# Antibody Fv variants against an Arthrobacter Hpt domain-containing protein

Target, an Hpt domain-containing protein from Arthrobacter: MIDYAIESLPLYSPGTLKDLERELENPEACNAFVQISIGMWDQRFYRLSRAAEDRDERLLMDVILSIESSSRMLGLLQLAALAGVLKTRLKHQDLDGVVGLLPSLEQCGTRSMRELQAAYPA

Starting Fv, numbered sequentially along each chain: VH: EVQLVQSGAEVKKPGASVKVSCKASGYTFTKHFMHWVRQAPGQGLEWIGYIVPLLGETTYRRKFQGRVTMTADTSTSTVYMELSSLRSEDTAVYYCARGMPGIGLKGVFDYWGQGTLVTVSS VL: DVQVTQSPSSLSASVGDRVTITCRSSQSLLYRNGKNYLSWYLHKPGKAPQLLIYEASTRASGVPDRFSGSGSGTDFTLTISSLQPEDFATYYCQQNRYGPVTFGQGTKVEIK

This is the structural model for those sequences.
């Protein structure tokens, strides 16, 4: 019943990327994906903010799904879970609830990218 | 050492298309964003857009949307920019420029190509 | 689009002079992480632009320490503490906090 379960998740869990590195015989491909994902965060959040401001629900869902998917692939458990909450609110047509969570999503994303960058130096 | 080597100068008539190449070397091509910037005679620098070579995803400045196409060939570490429906005001030196890795740095251009002069005249 | 505007448009100076160039942004470039998304480039005719400063005050690799950047929010300054013969060029500020990326109109530094 308490809604802080998301905050108890790790910002970054290395298992998923370690599994990907093992499946790829090219570890530079994994690092490249990580560096590109870190570099894209500010643009992804900006697009999300603009879609919310414009009340463009289709674009908003597209960006939320992208954040959730890439976060799961990167092992960013907290960010993925928070994106999942935004997804659910948008499916229930609670756009104001999505807008209200954007500051939390931005903070979570920024902190998650710092953790990921520490694990994968450029 | 990082190098971005661009294709040679082009002379085109209005209404034609031009495709400029930028071959990268000295770094892991797929870890960076690649931008295109132009400078018309007597003018300042104008950003056109970028491509994410790892993913093939692009972002274009609005004024070029519908006229510009950027592509990347990871097997040759080469990006291409094609500009269609050329006008005399498209006469410029076109530069490719590499984005820095890191949070918030993809729009910081640490290495540039030598430039490609495109002249559009009747 | 976010505009960045430079002052002056041109200046003449002698070798050894201290030169300052200002850049003003129409919107704050300071992000909540404490970073200012403002860069400075040097551009000589017939050559590629060269990155000098990013994040308002961080010198790029290989850039001499006579180049320094300062400022925050909307107002920024590039300083060349002692102008050298190789420093005559056009200087551009550039913001990358907001899409699209935008450049200042340029400041031409000419040697007397």
């Amino acid at each position: 019943m308490i809604d802080y379960a998301i905050e108890s998740l790790p910002l970054y869990s290395p298992g998923t990327l370690k599994d990907l590195e093992r499946e790829l015989e090219n570890p530079e491909a994994c690092n490249a994906f990580v560096q590109i994902s870190i570099g894209m965060w500010d643009q992804r959040f900006y697009r999300l903010s603009r879609a919310a401001e414009d009340r463009d629900e289709r674009l908003l869902m597209d960006v939320i799904l992208s954040i959730e998917s890439s976060s799961r692939m990167l092992g960013l458990l907290q960010l993925a879970a928070l994106a999942g909450v935004l997804k659910t609110r948008l499916k229930h047509q609670d756009l104001d609830g999505v807008v209200g969570l954007l500051p939390s999503l931005e903070q979570c994303g920024t902190r998650s990218m710092r953790e990921l960058q520490a694990a994968y130096p450029a | 050492e990082v190098q971005l080597v661009q294709s040679g100068a082009e002379v085109k008539k209005p209404g034609a298309s031009v495709k400029v190449s930028c071959k990268a070397s000295g770094y892991t091509f797929t870890k960076h964003f690649m931008h295109w910037v132009r400078q018309a005679p007597g003018q300042g620098l104008e950003w056109i857009g970028y491509i994410v070579p790892l993913l093939g995803e692009t972002t274009y400045r609005r004024k070029f949307q519908g006229r510009v196409t950027m592509t990347a060939d990871t097997s040759t570490s080469t990006v291409y920019m094609e500009l269609s429906s050329l006008r005399s005001e498209d006469t410029a030196v076109y530069y490719c420029a590499r984005g820095m890795p890191g949070i918030g740095l993809k729009g910081v251009f640490d290495y540039w190509g030598q430039g490609t002069l495109v002249t559009v005249s009747s | 689009d976010v505009q960045v505007t430079q002052s002056p448009s041109s200046l003449s100076a002698s070798v050894g002079d201290r030169v300052t160039i200002t850049c003003r942004s129409s919107q704050s470039l300071l992000y909540r992480n404490g970073k200012n998304y403002l860069s400075w480039y040097l551009h000589k005719p017939g050559k590629a632009p060269q990155l000098l400063i990013y994040e308002a005050s961080t010198r790029a690799s290989g850039v001499p320490d006579r180049f320094s950047g300062s400022g925050s929010g909307t107002d920024f300054t590039l300083t060349i503490s002692s102008l050298q013969p190789e420093d005559f060029a056009t200087y551009y500020c550039q913001q990358n906090r907001y899409g699209p990326v935008t450049f200042g109109q340029g400041t031409k530094v000419e040697i007397k």

All structures and outcomes below were computed from a structural model and remain unverified by measurement.

## Light R32S

The predicted binding outcome for light R32S, relative to the parent sequence, was a large loss. Light Arg32, in CDR-L1, had formed a salt bridge with target Glu106, and the variant could not be placed reliably on the target. Serine is short and neutral, so this background may have depended on arginine's reach and charge.

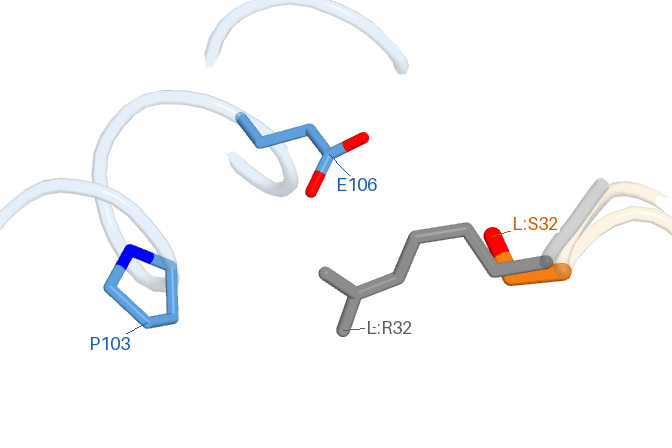
Light R32S is overlaid on the parent pose, with the old side chain gray, the new one orange, and target Pro103 and Glu106 blue. Each close-up shows one of several predicted models, with close polar atoms joined by dashes; the description keeps to bonds found in a majority of the models.

## Heavy G104H

Under heavy G104H, predicted affinity fell steeply. Heavy Gly104, in CDR-H3, had only grazed target Asp42, and no dependable pose emerged with histidine. The ring may have lacked room, or the loop may have needed a backbone conformation that favors glycine.

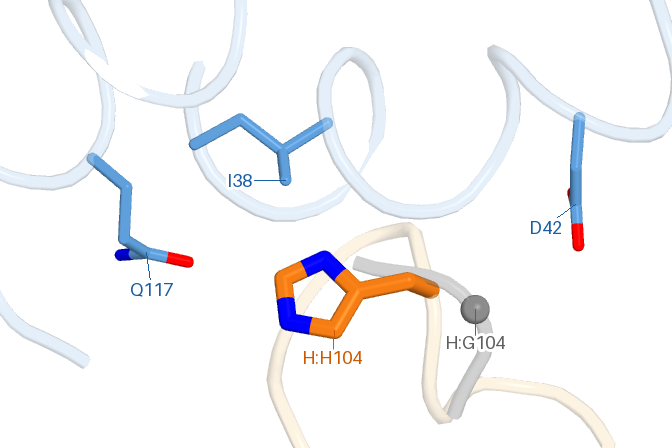
Heavy G104H is overlaid on the parent pose beside target Ile38, Asp42 and Gln117.

## Heavy K106G

The modelled grip of the heavy K106G variant loosened greatly. The mutation removed the CDR-H3 side chain that had formed a salt bridge with target Asp42, and the binding mode became uncertain. Losing that pairing while also making the loop more flexible was a possible cause.

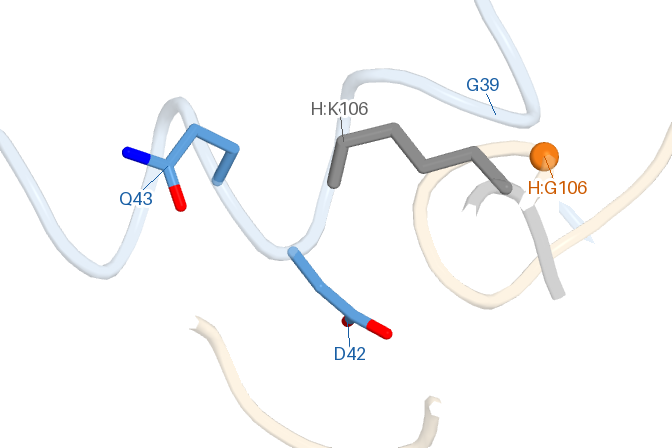
Heavy K106G is shown with target Gly39, Asp42 and Gln43.

## Heavy L54N

With heavy L54N in place, the Fv was expected to bind far worse. Heavy Leu54, in CDR-H2, had rested against target Ala32, Phe33 and Ile36. The variant had no convincing pose, probably because a polar amide was a poor match for this hydrophobic helical patch.

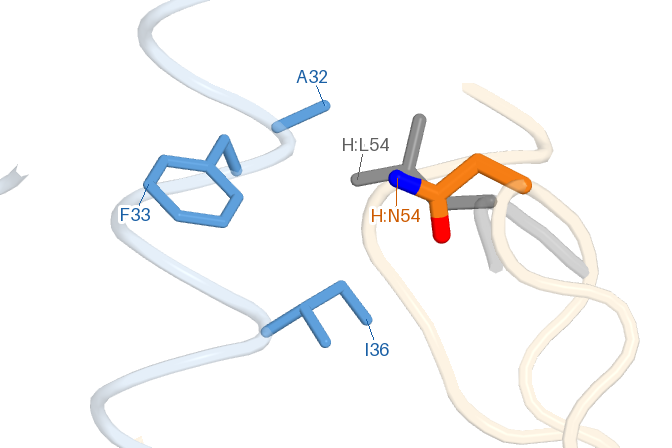
Heavy L54N is overlaid on the parent pose beside target Ala32, Phe33 and Ile36.

## Heavy L54A

The computed outcome for heavy L54A was a large loss against the parent sequence. Alanine kept the position nonpolar but lacked leucine's reach toward target Ala32, Phe33 and Ile36, and the complex was poorly defined. Taken with the asparagine result, this suggested that the patch required bulk as well as hydrophobicity.

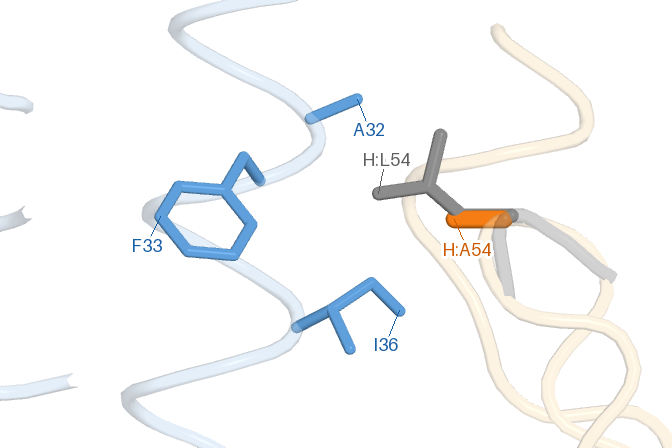
Heavy L54A is overlaid on the parent pose near target Ala32, Phe33 and Ile36.

## Heavy V52W/G104K

Under heavy V52W/G104K, modelled affinity dropped sharply. Heavy Val52, in CDR-H2, had packed against target Ile36, while heavy Gly104 had skimmed target Asp42. The variant gave no trustworthy pose. Both mutations added considerable volume, making crowding plausible, but their effects could not be separated.

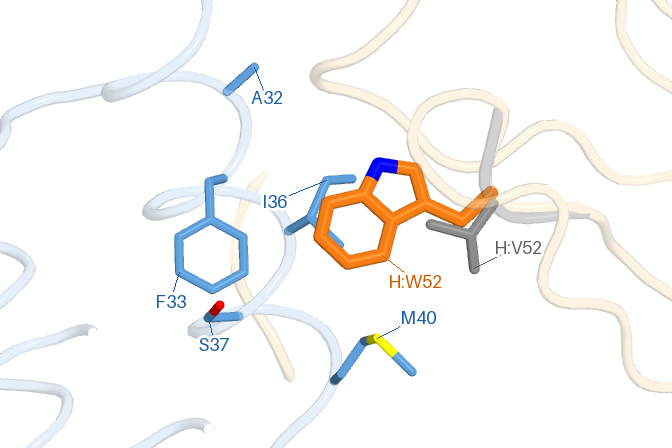
Heavy V52W is overlaid on the parent pose among target Ala32, Phe33, Ile36, Ser37 and Met40.

## Heavy H32N/K106P

The predicted grip of the heavy H32N/K106P variant neither tightened nor loosened appreciably. Heavy Asn32, in CDR-H1, brushed target Ile36 as histidine had. Heavy Pro106 gave up the salt bridge to target Asp42 and lay against target Gly39.

Elsewhere, heavy Leu55 gained packing with target Ile36, and light Tyr37 gained a hydrogen bond to target Asp42. These contacts may have offset the lost charge pair. Neither mutation was carried forward.

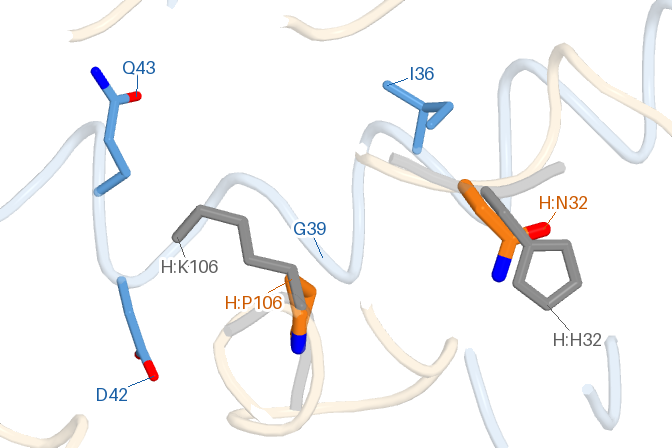
Heavy H32N/K106P is shown with target Ile36, Gly39, Asp42 and Gln43.

## Heavy H32N/K106L

With heavy H32N/K106L, the Fv was predicted to bind much more weakly. The lysine that had paired with target Asp42 was again absent, as was the histidine near target Ile36, and no reliable pose was found. This variant differed from the preceding one only at heavy position 106, suggesting that proline's backbone constraint supported an arrangement that leucine could not.

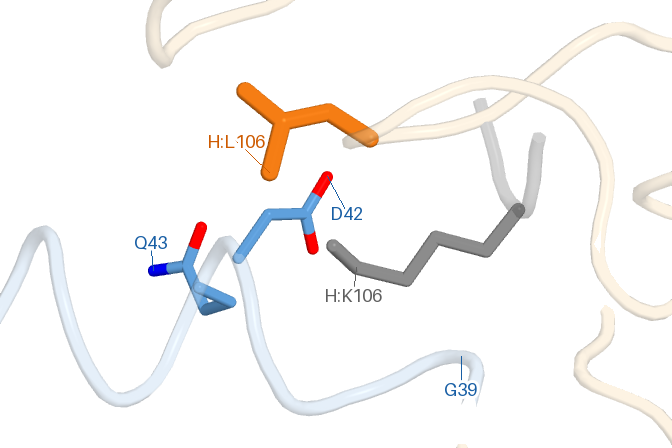
Heavy K106L is overlaid on the parent pose beside target Gly39, Asp42 and Gln43.

## Heavy V52I

Compared with the parent sequence, heavy V52I produced a large loss in computed binding. Valine had sat against target Ile36, whereas isoleucine left the placement of the Fv uncertain. Because the mutation added just one methylene group, a tight steric limit was a reasonable inference.

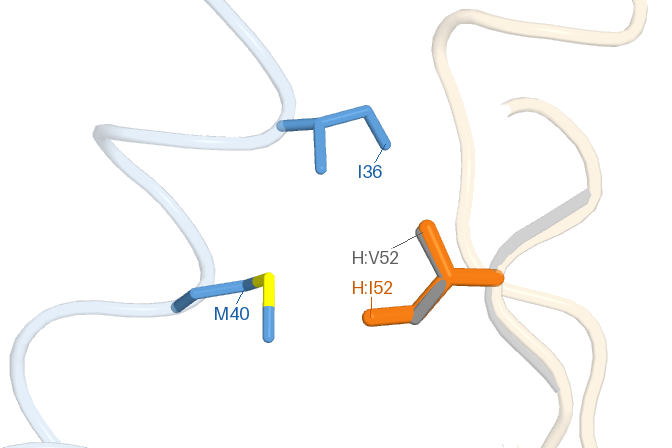
Heavy V52I is overlaid on the parent pose beside target Ile36 and Met40.

## Heavy I103L

Under heavy I103L, predicted affinity moved upward. In CDR-H3, heavy Ile103 had contacted target Ile38, Met113 and Arg114. Leucine retained Met113 and exchanged the others for target Trp41 and Thr110. Heavy Lys31 also gained packing against target Gln35, and heavy Tyr50 formed a hydrogen bond to target Gln43.

Leucine has the same volume as isoleucine but branches farther from the backbone, a shape that may have fitted better between the target's helices. This variant became the parent sequence.

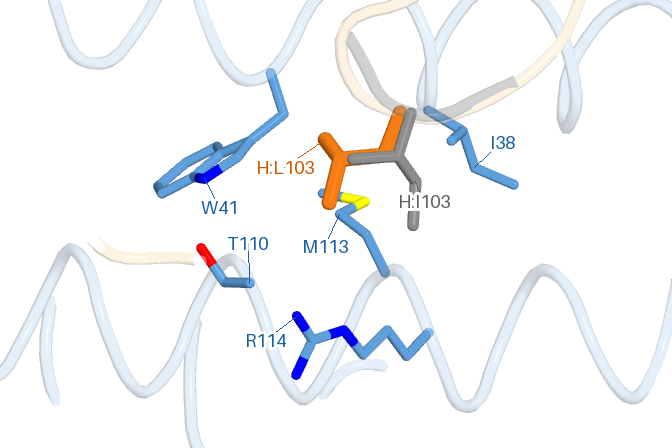
Heavy I103L is shown with target Ile38, Trp41, Thr110, Met113 and Arg114.

## Light R32S in the heavy I103L background

The modelled grip of this light R32S variant loosened greatly. In the parent sequence, light Arg32 had both packed against target Glu106 and formed a salt bridge with it. Serine yielded no credible pose, suggesting that these contacts still mattered in this setting, and the mutation was not retained.

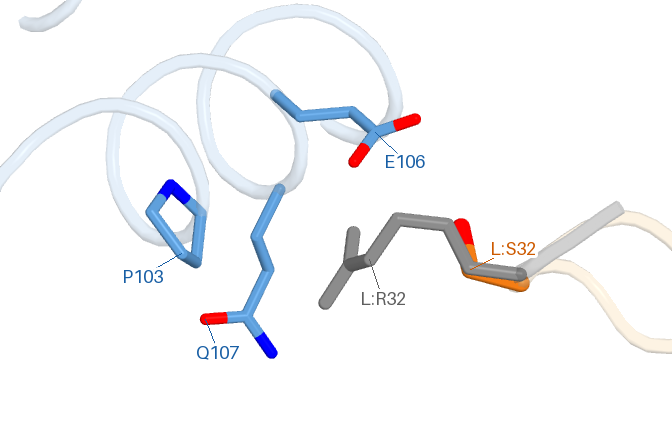
Light R32S is overlaid on the parent pose beside target Pro103, Glu106 and Gln107.

## Light Y31N

With light Y31N in place, the Fv was expected to bind better. Light Tyr31, in CDR-L1, had hydrogen-bonded to target Glu106 and packed against it, whereas asparagine made only marginal contact. The reduced contact did not explain the gain. The mutation joined heavy I103L in the parent sequence.

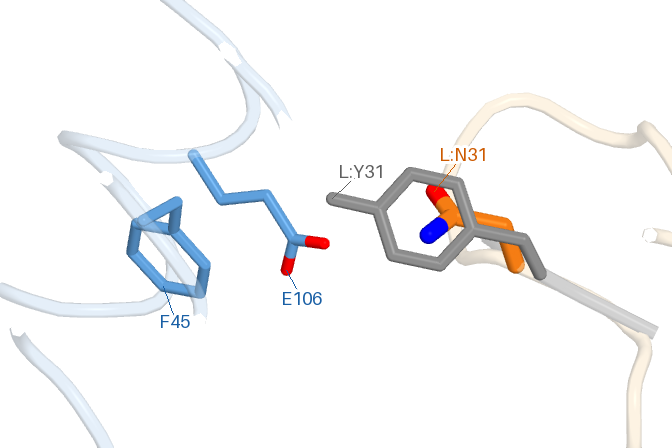
Light Y31N is shown with target Phe45 and Glu106.

## Heavy H32N

The predicted outcome for heavy H32N alone was a large loss against the updated parent sequence. Histidine had touched target Ile36 only lightly, and asparagine made no persistent target contact. The pose shifted, and neighboring heavy Lys31 lost its salt bridge to target Glu28 along with its hydrogen bond and packing with target Asn31.

Heavy His32 may therefore have helped position CDR-H1 in this background, although its replacement had been tolerated earlier alongside heavy K106P. The histidine was kept.

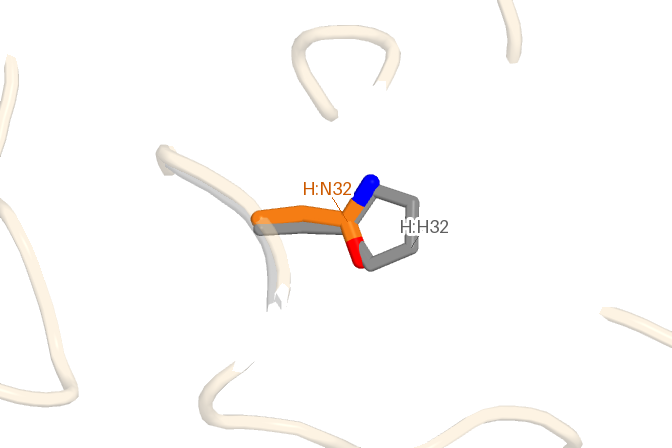
Heavy H32N is shown with the parent Fv overlaid on the new pose and no target residue near enough to draw.

## Heavy P101T/light R32S

Under heavy P101T/light R32S, computed affinity rose. Heavy Thr101, in CDR-H3, lay against the target loop residue Ala122, as proline had. Light Ser32 replaced arginine's packing and salt bridge at target Glu106 with a hydrogen bond.

Threonine may have relaxed CDR-H3, or the adjacent light Asn31 may have made serine acceptable. Neither mutation was tested alone in this parent sequence, so neither could be credited separately. Both were carried forward.

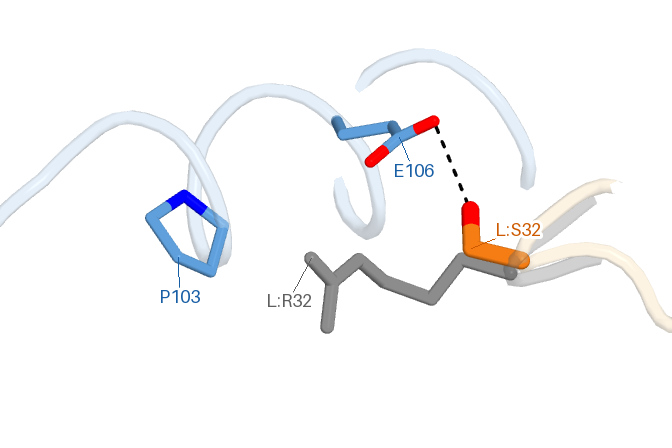
Light R32S is shown with target Pro103 and Glu106.

## Heavy P101T/I103L with light Y31N/R32S

The best design combined these four mutations and was predicted to bind far better than the starting Fv, with a confidently modelled interface.

Final sequence: VH: EVQLVQSGAEVKKPGASVKVSCKASGYTFTKHFMHWVRQAPGQGLEWIGYIVPLLGETTYRRKFQGRVTMTADTSTSTVYMELSSLRSEDTAVYYCARGMTGLGLKGVFDYWGQGTLVTVSS VL: DVQVTQSPSSLSASVGDRVTITCRSSQSLLNSNGKNYLSWYLHKPGKAPQLLIYEASTRASGVPDRFSGSGSGTDFTLTISSLQPEDFATYYCQQNRYGPVTFGQGTKVEIK

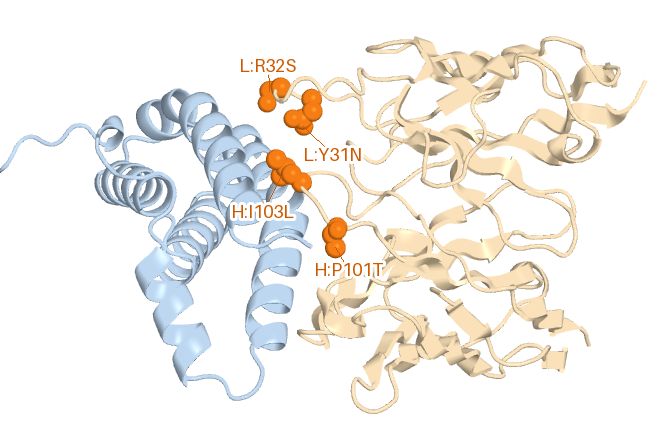
The whole final complex is shown with the target pale blue, the Fv pale orange and the side chains that differ from the start as orange spheres.

## What the predictions favored

The predictions favored closely fitted hydrophobic side chains on the target's helices. Heavy Phe33, Val52 and Leu54 converged on target Ile36, and heavy Leu103 met target Trp41, Thr110 and Met113. Light Tyr98 added aromatic packing with target Tyr46.

Polar contacts complemented this packing. Heavy Lys31 supplied a positive charge for target Glu28 and a hydrogen bond for target Asn31, while heavy Tyr50 bonded to target Gln43. Target Asp42 took hydrogen bonds from light Tyr37 and the backbone of heavy Gly104. Near target Glu106, small polar residues at light positions 31 and 32 were favored, but light Ser32 only in combination with light Asn31 and heavy Thr101.

The predictions argued against enlarging heavy Val52 or Gly104, making heavy Leu54 shorter or polar, and introducing heavy H32N alone. At heavy position 106 they supported keeping lysine, although its salt bridge was not among the final contacts. Proline was tolerated there alongside heavy H32N, whereas the variants carrying glycine or leucine were strongly disfavored.